Target, a lysozyme from Acinetobacter (possibly a single domain of it): MQNKTKLCVGAIGGILAVSIGGVQWTQEREGTVLKPYYDSGRVATVGTGTTVYPNGQKVKITDPPITKKQATEFLQYHMKGDSTVLNQSLKGVKLSQDEYDVYADFVYQYGRNTWLRSSMLRNLKQAKYVQACNSLLLYKYITKHGKKVDCSIATNKCSGVWKWQVKRNKKCLEAQ

Starting binder, a nanobody: EVQLVESGGGLVQAGGSLRLSCVASGIDISNDVMAWYRQPPGNERDWVATITSKGTYYADSVKGRFTVSRDNAKNTLYLQMNSLEPEDTATYYCWDKSNGIWGQGTLVTVSS

The predicted pose of the binder on its target:
């Protein structure tokens, strides 16, 4: 049974970071690749979507393989940084841990700037928790060839993006 | 609707070969980062091989023996496995990064 108790974000005795289960949930979606590779562009990527190591250096395509343990450590480091932005933006807001984990996963995929401008954040600041959960469904687009593509439409061939937004929405609602 | 379906697993003697297929539905895999993983009995899922628009990448344990490829016309990812060893026994899974989805898996058993 999920703990639905809402706690202050960023406060002692409240929620400070993504849970272990939240890290695992993000890692499952992102997969783990132990050698540097080029995604769809020229940005070298390793592990669970790591493009910059904890020491601040960019991943280079020539870097040696990493271990599974290192991949998890790099993901945790990135998400700890995301938590700083989440906690500051959610000052005065109470969330359950599962809500926090959903929004942390969103930030990992869509970025801190997208979160800061999001409908979810605006609704949370007004204590509109269910409306915030439903606002996740607005983020259903990708860019292909400079064009915005709606992934909720099956013939657009990116329904996995939509499927994950539906999963985030459901987990968010269940945490209420 | 959106799914990855692996096939081609089975029982093979050490030194043999198999070709695994992963047919994608509801997504276009042409330029996606896609990968093969395997889960040996009682163990965690391990990375095997990745294909991107820029190239192919392999775990050290399979390099030189396994080849990942794809056929965009059939929307299918392949894993050619040669010189199989008993340690290659596992359930093999296909994964697509852009959509964050996994297949159901196909079992490969390599007998000595």
């Amino acid at each position: 049974m999920q703990n639905k108790t809402k706690l202050c974000v960023g406060a002692i005795g409240g929620i400070l970071a993504v849970s272990i289960g939240g890290v695992q949930w993000t890692q499952e979606r992102e997969g783990t690749v132990l050698k540097p590779y080029y995604d769809s562009g020229r940005v070298a990527t390793v592990g669970t979507g790591t493009t910059v190591y904890p020491n601040g250096q960019k991943v280079k395509i020539t870097d040696p393989p990493i271990t599974k343990k290192q991949a998890t450590e790099f993901l945790q480091y990135h998400m700890k940084g995301d938590s700083t932005v989440l906690n500051q933006s959610l000052k005065g807001v109470k969330l359950s841990q599962d809500e926090y984990d959903v929004y942390a996963d969103f930030v990992y995929q869509y970025g801190r700037n997208t979160w800061l401008r999001s409908s979810m954040l605006r609704n949370l600041k007004q204590a509109k928790y269910v409306q915030a959960c439903n606002s996740l469904l607005l983020y259903k687009y990708i860019t292909k060839h400079g064009k915005k593509v709606d992934c909720s439409i099956a013939t657009n061939k990116c329904s996995g993006v939509w499927k994950w937004q539906v999963k985030r929405n459901k987990k968010c609602l269940e945490a209420q | 609707e959106v799914q990855l379906v692996e096939s081609g697993g089975g029982l093979v003697q050490a030194g043999g070969s198999l070709r695994l297929s992963c047919v994608a539905s509801g997504i276009d895999i042409s330029n996606d980062v896609m990968a093969w993983y395997r889960q040996p009995p009682g163990n965690e899922r391990d990375w095997v091989a990745t294909i991107t628009s820029k190239g192919t990448y392999y775990a050290d344990s399979v390099k030189g023996r396994f080849t990942v490829s794809r056929d965009n016309a059939k929307n299918t990812l392949y894993l050619q496995m040669n010189s199989l060893e008993p340690e290659d026994t596992a359930t093999y899974y296909c994964w697509d990064k852009s959509n964050g989805i996994w297949g159901q898996g196909t079992l490969v058993t390599v007998s000595s």

The site includes the target's helical Glu28 to Glu30, the loops and strand from Gly31 to Arg42, and a largely helical stretch from Ala154 to Trp164. Initially, the binder's CDR2 lies along target Lys35 to Tyr38, while CDR3 reaches Glu30, Asp39, Gly160 and Trp164. Numbering is sequential along each chain, with no antibody scheme applied. All structures and binding effects here are computed, not measured.

The first trial, K54Y in CDR2, is predicted to boost binding greatly. The binder's Lys54 packs only against target Tyr38, whereas Tyr54 also covers Asp39, Ser40 and Arg42 and hydrogen-bonds to the Ser40 backbone. A broad, neutral ring probably suits this patch better than a flexible positive chain near an arginine. Binder Asn31 gains a backbone hydrogen bond to target Ser40, though binder Lys97 loses its salt bridge to Asp39. This variant becomes the current lead.

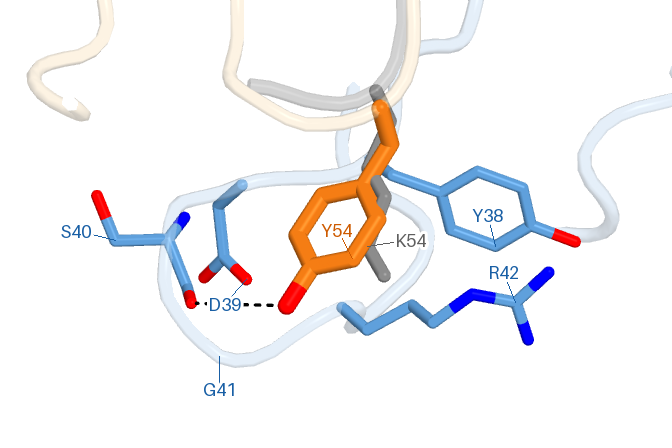
K54Y beside target Tyr38, Asp39, Ser40 and Arg42, with the old side chain gray, the new one orange and target residues blue. Only one of the repeated predictions is pictured each time, with dashes for its possible hydrogen bonds; the text counts only contacts that most of the models share.

With W95Y in CDR3, the design ranks far worse than the current lead. The binder's Trp95 rests on target Glu30 and Gly31, and the tyrosine variant cannot be placed with confidence. Glycine leaves the backbone exposed, and the smaller ring may cover it less well.

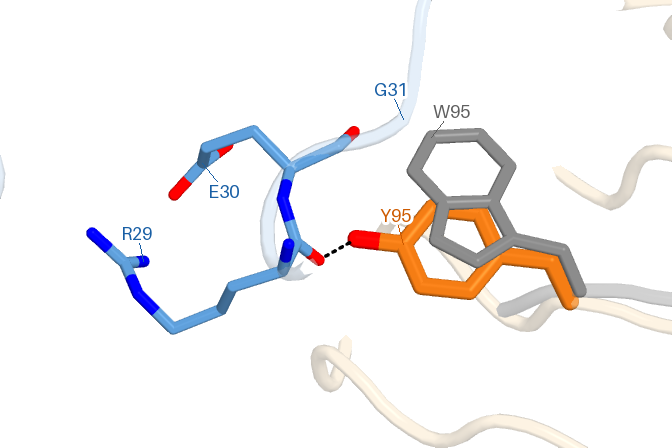
W95Y near target Arg29, Glu30 and Gly31.

G26Q+W95K+S98M underperforms badly in silico, and no reliable complex emerges. In the current lead, binder Gly26 in CDR1 only grazes target Lys157 to Ser159, and Ser98 in CDR3 skims target Val161. Losing the Trp95 ring is a plausible cause, but these substitutions cannot be separated.

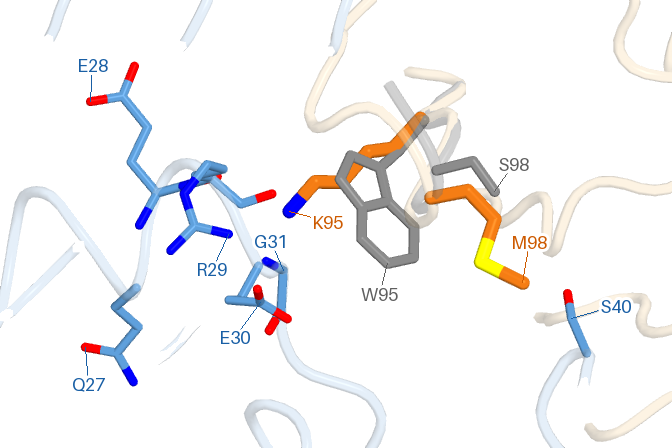
S98M and W95K, laid onto the earlier design's pose, near target Glu28 to Gly31 and Ser40.

G26F+N99V+G100A is predicted to bind worse. The binder's Phe26 hardly reaches target Ser159. In CDR3, Val99 still packs on target Gly160 but lacks the amide with which Asn99 hydrogen-bonds to that backbone. Ala100 packs against target Arg29 and Trp164, in place of Gly100's backbone hydrogen bond to Trp164. The added nonpolar contact may not make up for the lost bonds.

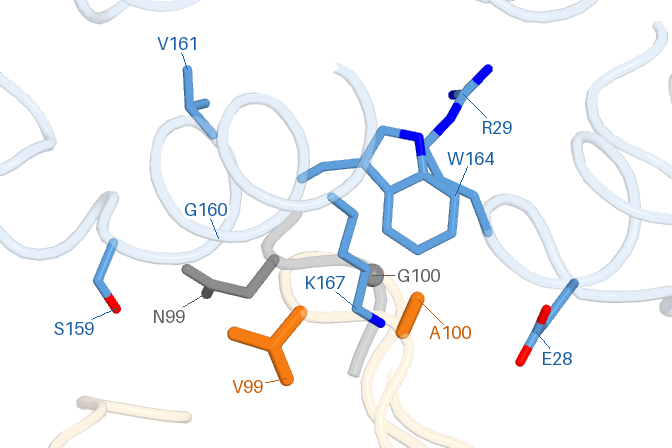
N99V and G100A near target Arg29, Gly160, Val161 and Trp164.

Y54F ranks about level with the current lead, which keeps its tyrosine. The binder's Phe54 preserves the packing on target Tyr38, Asp39, Ser40 and Arg42, giving up the hydrogen bond to the Ser40 backbone. Since only a hydroxyl is removed, the ring appears to supply most of the benefit at this position.

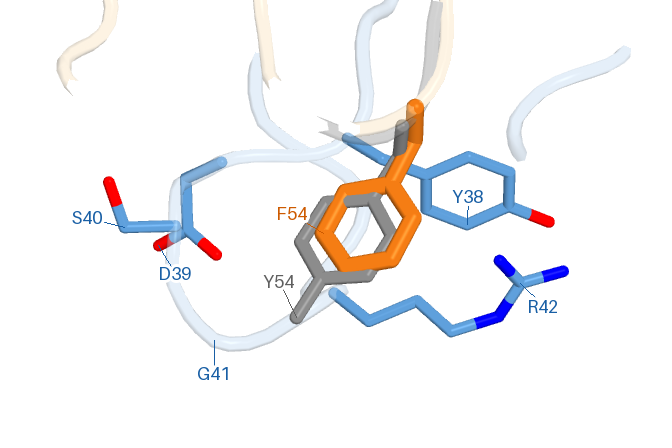
Y54F beside target Tyr38, Asp39, Ser40 and Arg42.

The trial of N31T+Y54G+N99G is predicted to diminish binding sharply, and its placement is uncertain. The glycines remove the binder's ring at 54 and the amide that bonds to target Gly160. Asn31 in CDR1, whose backbone bonds to target Ser40, is replaced too. Stripping side chains from separate parts of the interface probably leaves too little to hold it in position.

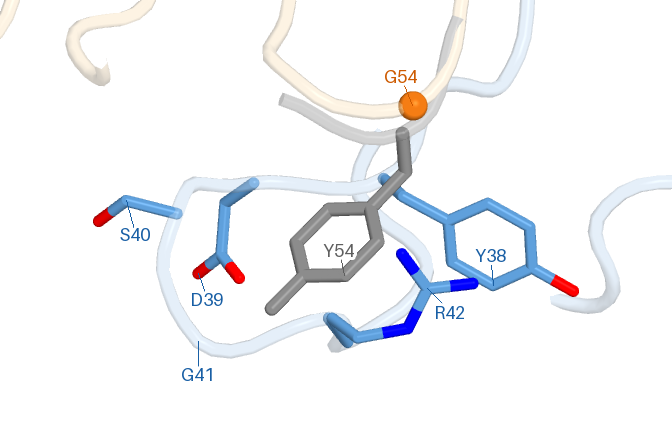
Y54G near target Tyr38, Asp39, Ser40 and Arg42.

I27R+Y54D+G100K also ranks far worse, without a trustworthy model of the complex. Binder Ile27 in CDR1 has only glancing contact with target Lys157, Ser159 and Gly160 beforehand. Each new charge could land near a like charge on the target: Arg27 by Lys157, Asp54 by Asp39, and Lys100 by Arg29. Repulsion and the missing ring are both possible explanations.

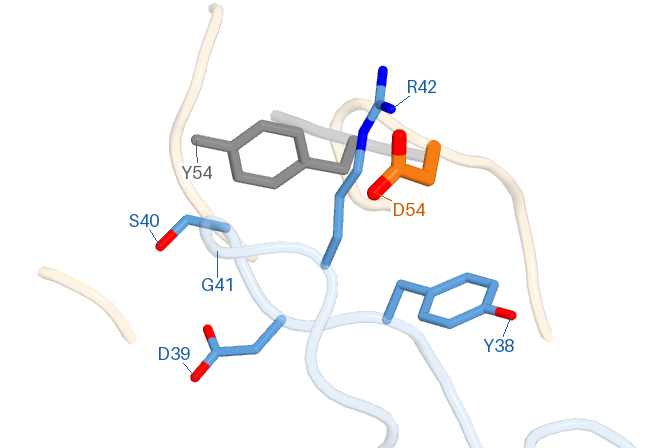
Y54D near target Tyr38, Asp39, Ser40 and Arg42.

Y58N+G100P outperforms the current lead in silico and replaces it. In CDR2, the binder's Asn58 keeps the backbone hydrogen bond that Tyr58 makes to target Lys35. Pro100 retains the backbone bond to target Trp164 and adds packing on Arg29 and Trp164. Binder Val2 and Ile27 now pack on target Lys157, while Tyr54 loses its bond to Ser40. Proline may help by filling space and stiffening CDR3, although neither substitution is tested alone.

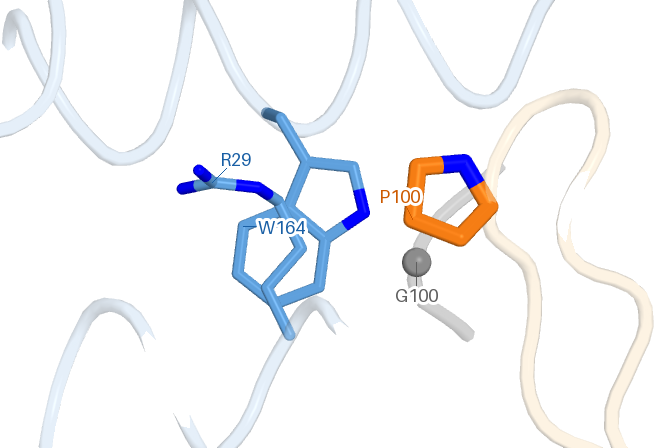
G100P beside target Arg29 and Trp164.

G26W+N31G+W95H is predicted to bind much worse. The binder's Trp26 reaches target Ala154 and Thr155, and Gly31 makes a backbone hydrogen bond to Ser40, which Asn31 now only brushes. His95 keeps the bond to the target Arg29 backbone that Trp95 makes in the current lead, along with the Glu30 packing, but no longer covers target Gly31. Binder Val2 loses its hold on target Lys157 and Ser159, and Asn99 its packing on Gly160. These losses may outweigh the gains.

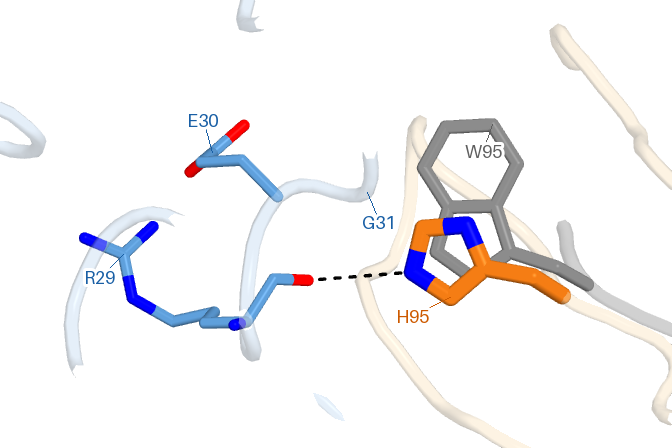
W95H beside target Arg29, Glu30 and Gly31.

Next, G26N+Y57N+P100R underperforms by a wide margin in silico. The binder's Asn26 makes only faint contact. In CDR2, Tyr57 packs on target Pro36 and Tyr37 and hydrogen-bonds to the Tyr38 backbone, while the shorter Asn57 instead meets Lys35 and the Pro36 backbone. Arg100 forms a salt bridge with target Glu30 but also sits close to the positive Arg29. That repulsion and the lost ring at 57 could both contribute.

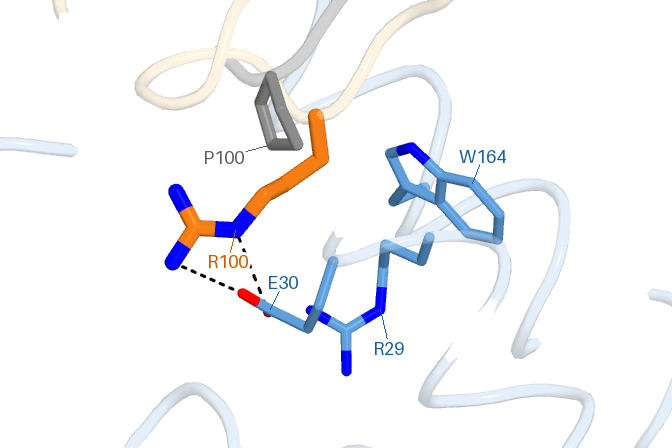
P100R among target Arg29, Glu30 and Trp164.

On its own, W95H is predicted to diminish binding greatly, and the binder has no dependable placement. Histidine can hydrogen-bond much as tryptophan does, but it offers less surface to target Glu30 and Gly31. In this background, the larger ring seems necessary.

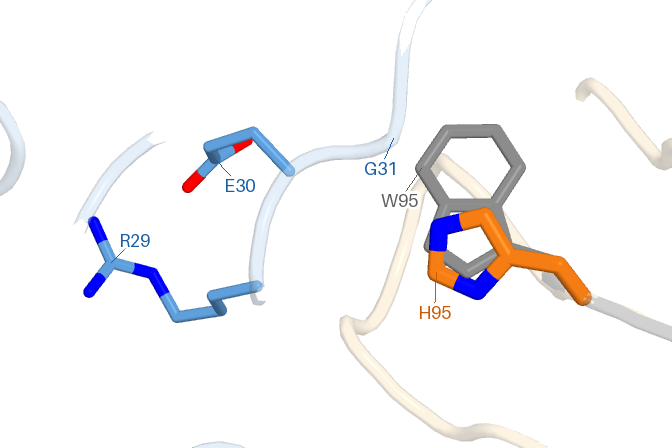
W95H, laid onto the earlier design's pose, near target Arg29, Glu30 and Gly31.

K97Y in CDR3 ranks far worse and likewise yields no convincing complex. The binder's Lys97 is only marginally in contact with target Tyr37 and Asp39 in the current lead, so direct contacts do not explain the drop. Its charge may complement the nearby target Glu30 and Asp39, or a rigid ring may not fit.

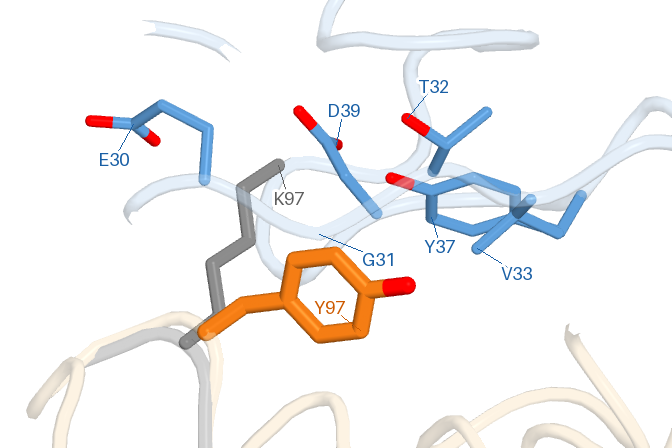
K97Y, laid onto the earlier design's pose, near target Glu30, Tyr37 and Asp39.

The pair G26W+W95H is predicted to bind far worse, with the binder's position again unresolved. A large ring at 26, where glycine just skims target Lys157, is evidently not enough here to offset the smaller ring over target Glu30 and Gly31.

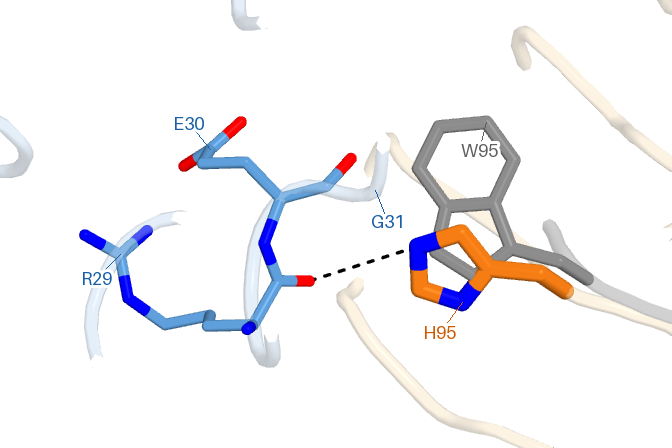
W95H near target Arg29, Glu30 and Gly31.

I27F+Y54L+Y57N underperforms in silico. The binder's Phe27 largely gives up the packing of Ile27 on target Lys157. Leu54 still meets target Tyr38 and Arg42 but misses Asp39 and Ser40, suggesting that a branched chain covers this patch less fully than a flat ring. Asn57 packs only on target Lys35, and both it and binder Thr52 lack the earlier hydrogen bonds to the target Tyr38 backbone. Any of these losses could matter.

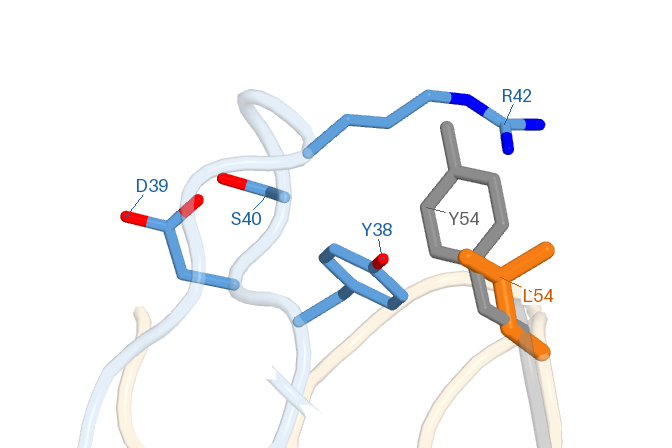
Y54L beside target Tyr38, Asp39, Ser40 and Arg42.

G26W+W95H+S98D is predicted to boost binding and becomes the current lead. The binder's Trp26 packs on target Ala154 and Thr155, and its backbone hydrogen-bonds with Ser159. His95 keeps the bond to the target Arg29 backbone without the former packing on Glu30 and Gly31. Binder Asp28 gains a backbone bond with target Lys157, and Lys97 bonds to the Glu30 backbone, while Val2 loses contacts.

Only S98D separates this variant from G26W+W95H, so the aspartate makes the difference in this background. Its contacts do not show why: Ser98 has no steady partner, and Asp98 merely brushes target Ser40 and Val161. An effect on the shape of CDR3 is one possibility.

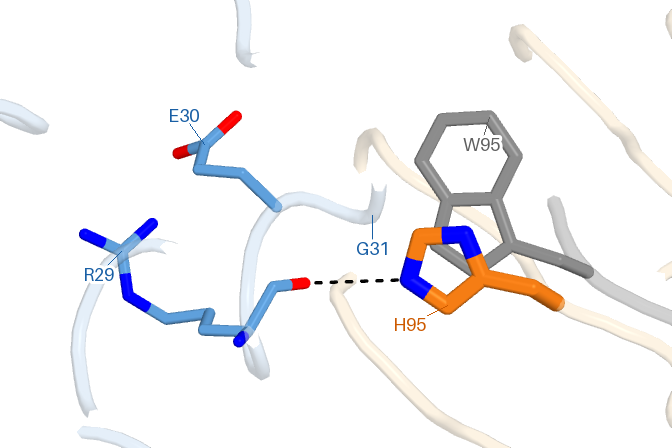
W95H beside target Arg29, Glu30 and Gly31.

With P100E, the design is predicted to bind much worse. The binder's Glu100 gains a salt bridge to target Arg29 and a hydrogen bond to Gln109, but it approaches the negative Glu30 and loses proline's packing on Trp164. Backbone bonds from binder Asp28 and Thr52 to the target also disappear. With opposite charges side by side on the target, either charge at 100 seems to bring repulsion along with attraction.

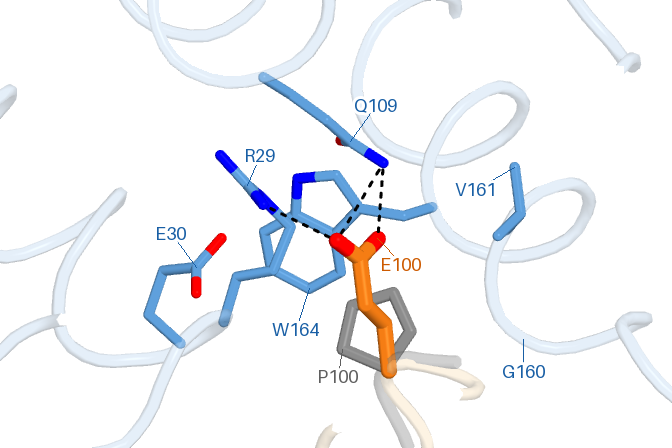
P100E among target Arg29, Glu30, Gln109 and Trp164.

W26G+Y54G+P100K ranks far worse, and no credible binding position is found. It removes the binder's rings that pack on target Ala154 and Thr155, on Tyr38 to Arg42, and on Arg29 and Trp164. It also introduces a positive charge near Arg29. The individual costs are unknown.

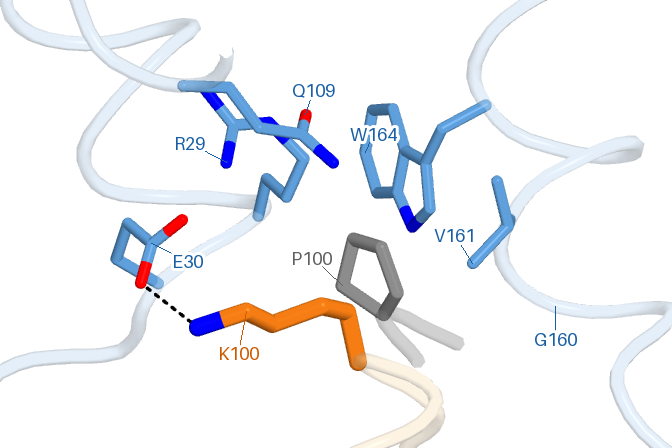
P100K near target Arg29, Glu30 and Trp164.

T50G+N58Y, both in CDR2, underperforms heavily in silico. The binder's Gly50 loses threonine's slight contact with target Val33, and the restored Tyr58 only grazes target Lys35, without Asn58's backbone bond. New contacts from binder Asp98 to target Ser40 and Trp102 to Gly31 do not compensate. The direct losses look small for such a drop, and glycine may also loosen the binder's strand.

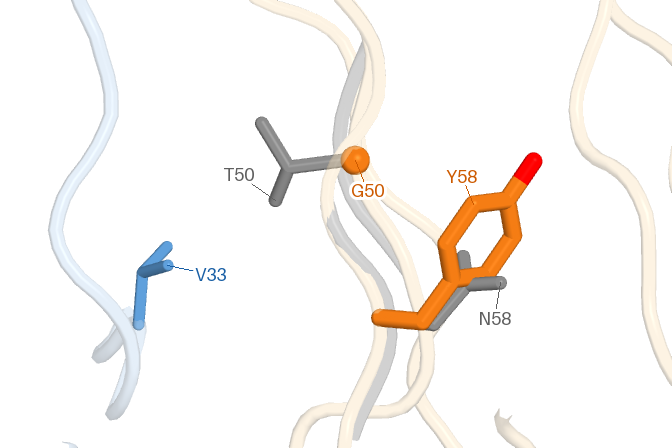
N58Y and T50G near target Val33.

The best design overall carries G26W+K54Y+Y58N+W95H+S98D+G100P. It ranks far better than the starting nanobody, and its interface is predicted with confidence.

Its sequence is: EVQLVESGGGLVQAGGSLRLSCVASWIDISNDVMAWYRQPPGNERDWVATITSYGTYNADSVKGRFTVSRDNAKNTLYLQMNSLEPEDTATYYCHDKDNPIWGQGTLVTVSS

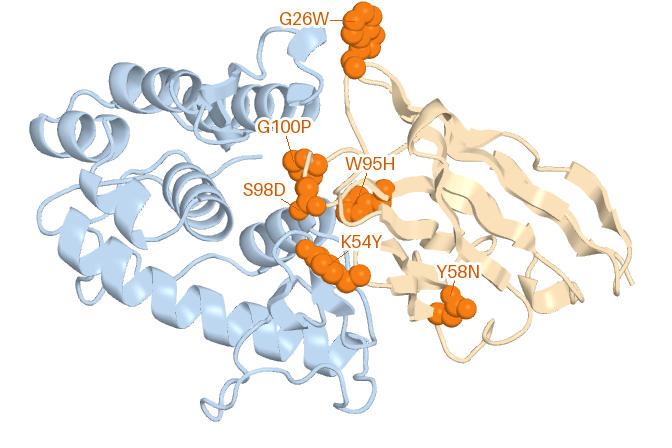
The whole final complex, with the target pale blue, the binder pale orange and side chains that differ from the start as orange spheres.

For this target, the predictions favor broad side chains on its surface and hydrogen bonds to its exposed backbone. The clearest preference is an aromatic ring at binder position 54, tyrosine or phenylalanine, over target Tyr38 to Arg42. The best model also uses Tyr57 against target Pro36 and Tyr37, a compact Pro100 against Arg29 and Trp164, and the Asn99 amide at Gly160. The evidence for Tyr57 and Asn99 comes only from combined substitutions. Lys97 is worth keeping and forms a salt bridge with target Glu30 in that model.

Position 95 favors tryptophan, with histidine succeeding only alongside both Trp26 and Asp98, so those three are best transferred together. The unvaried framework contributes too: binder Trp47 packs on target Val33 to Lys35, Glu44 and Asp46 pair with Lys68, and Asp60 pairs with Lys35.

The predictions argue against charge at position 100, tyrosine at 95 or 97, and combinations that remove the ring at 54 or 57 or pair Gly50 with Tyr58. Even a position with little direct contact, such as 97 or 98, can strongly affect predicted binding.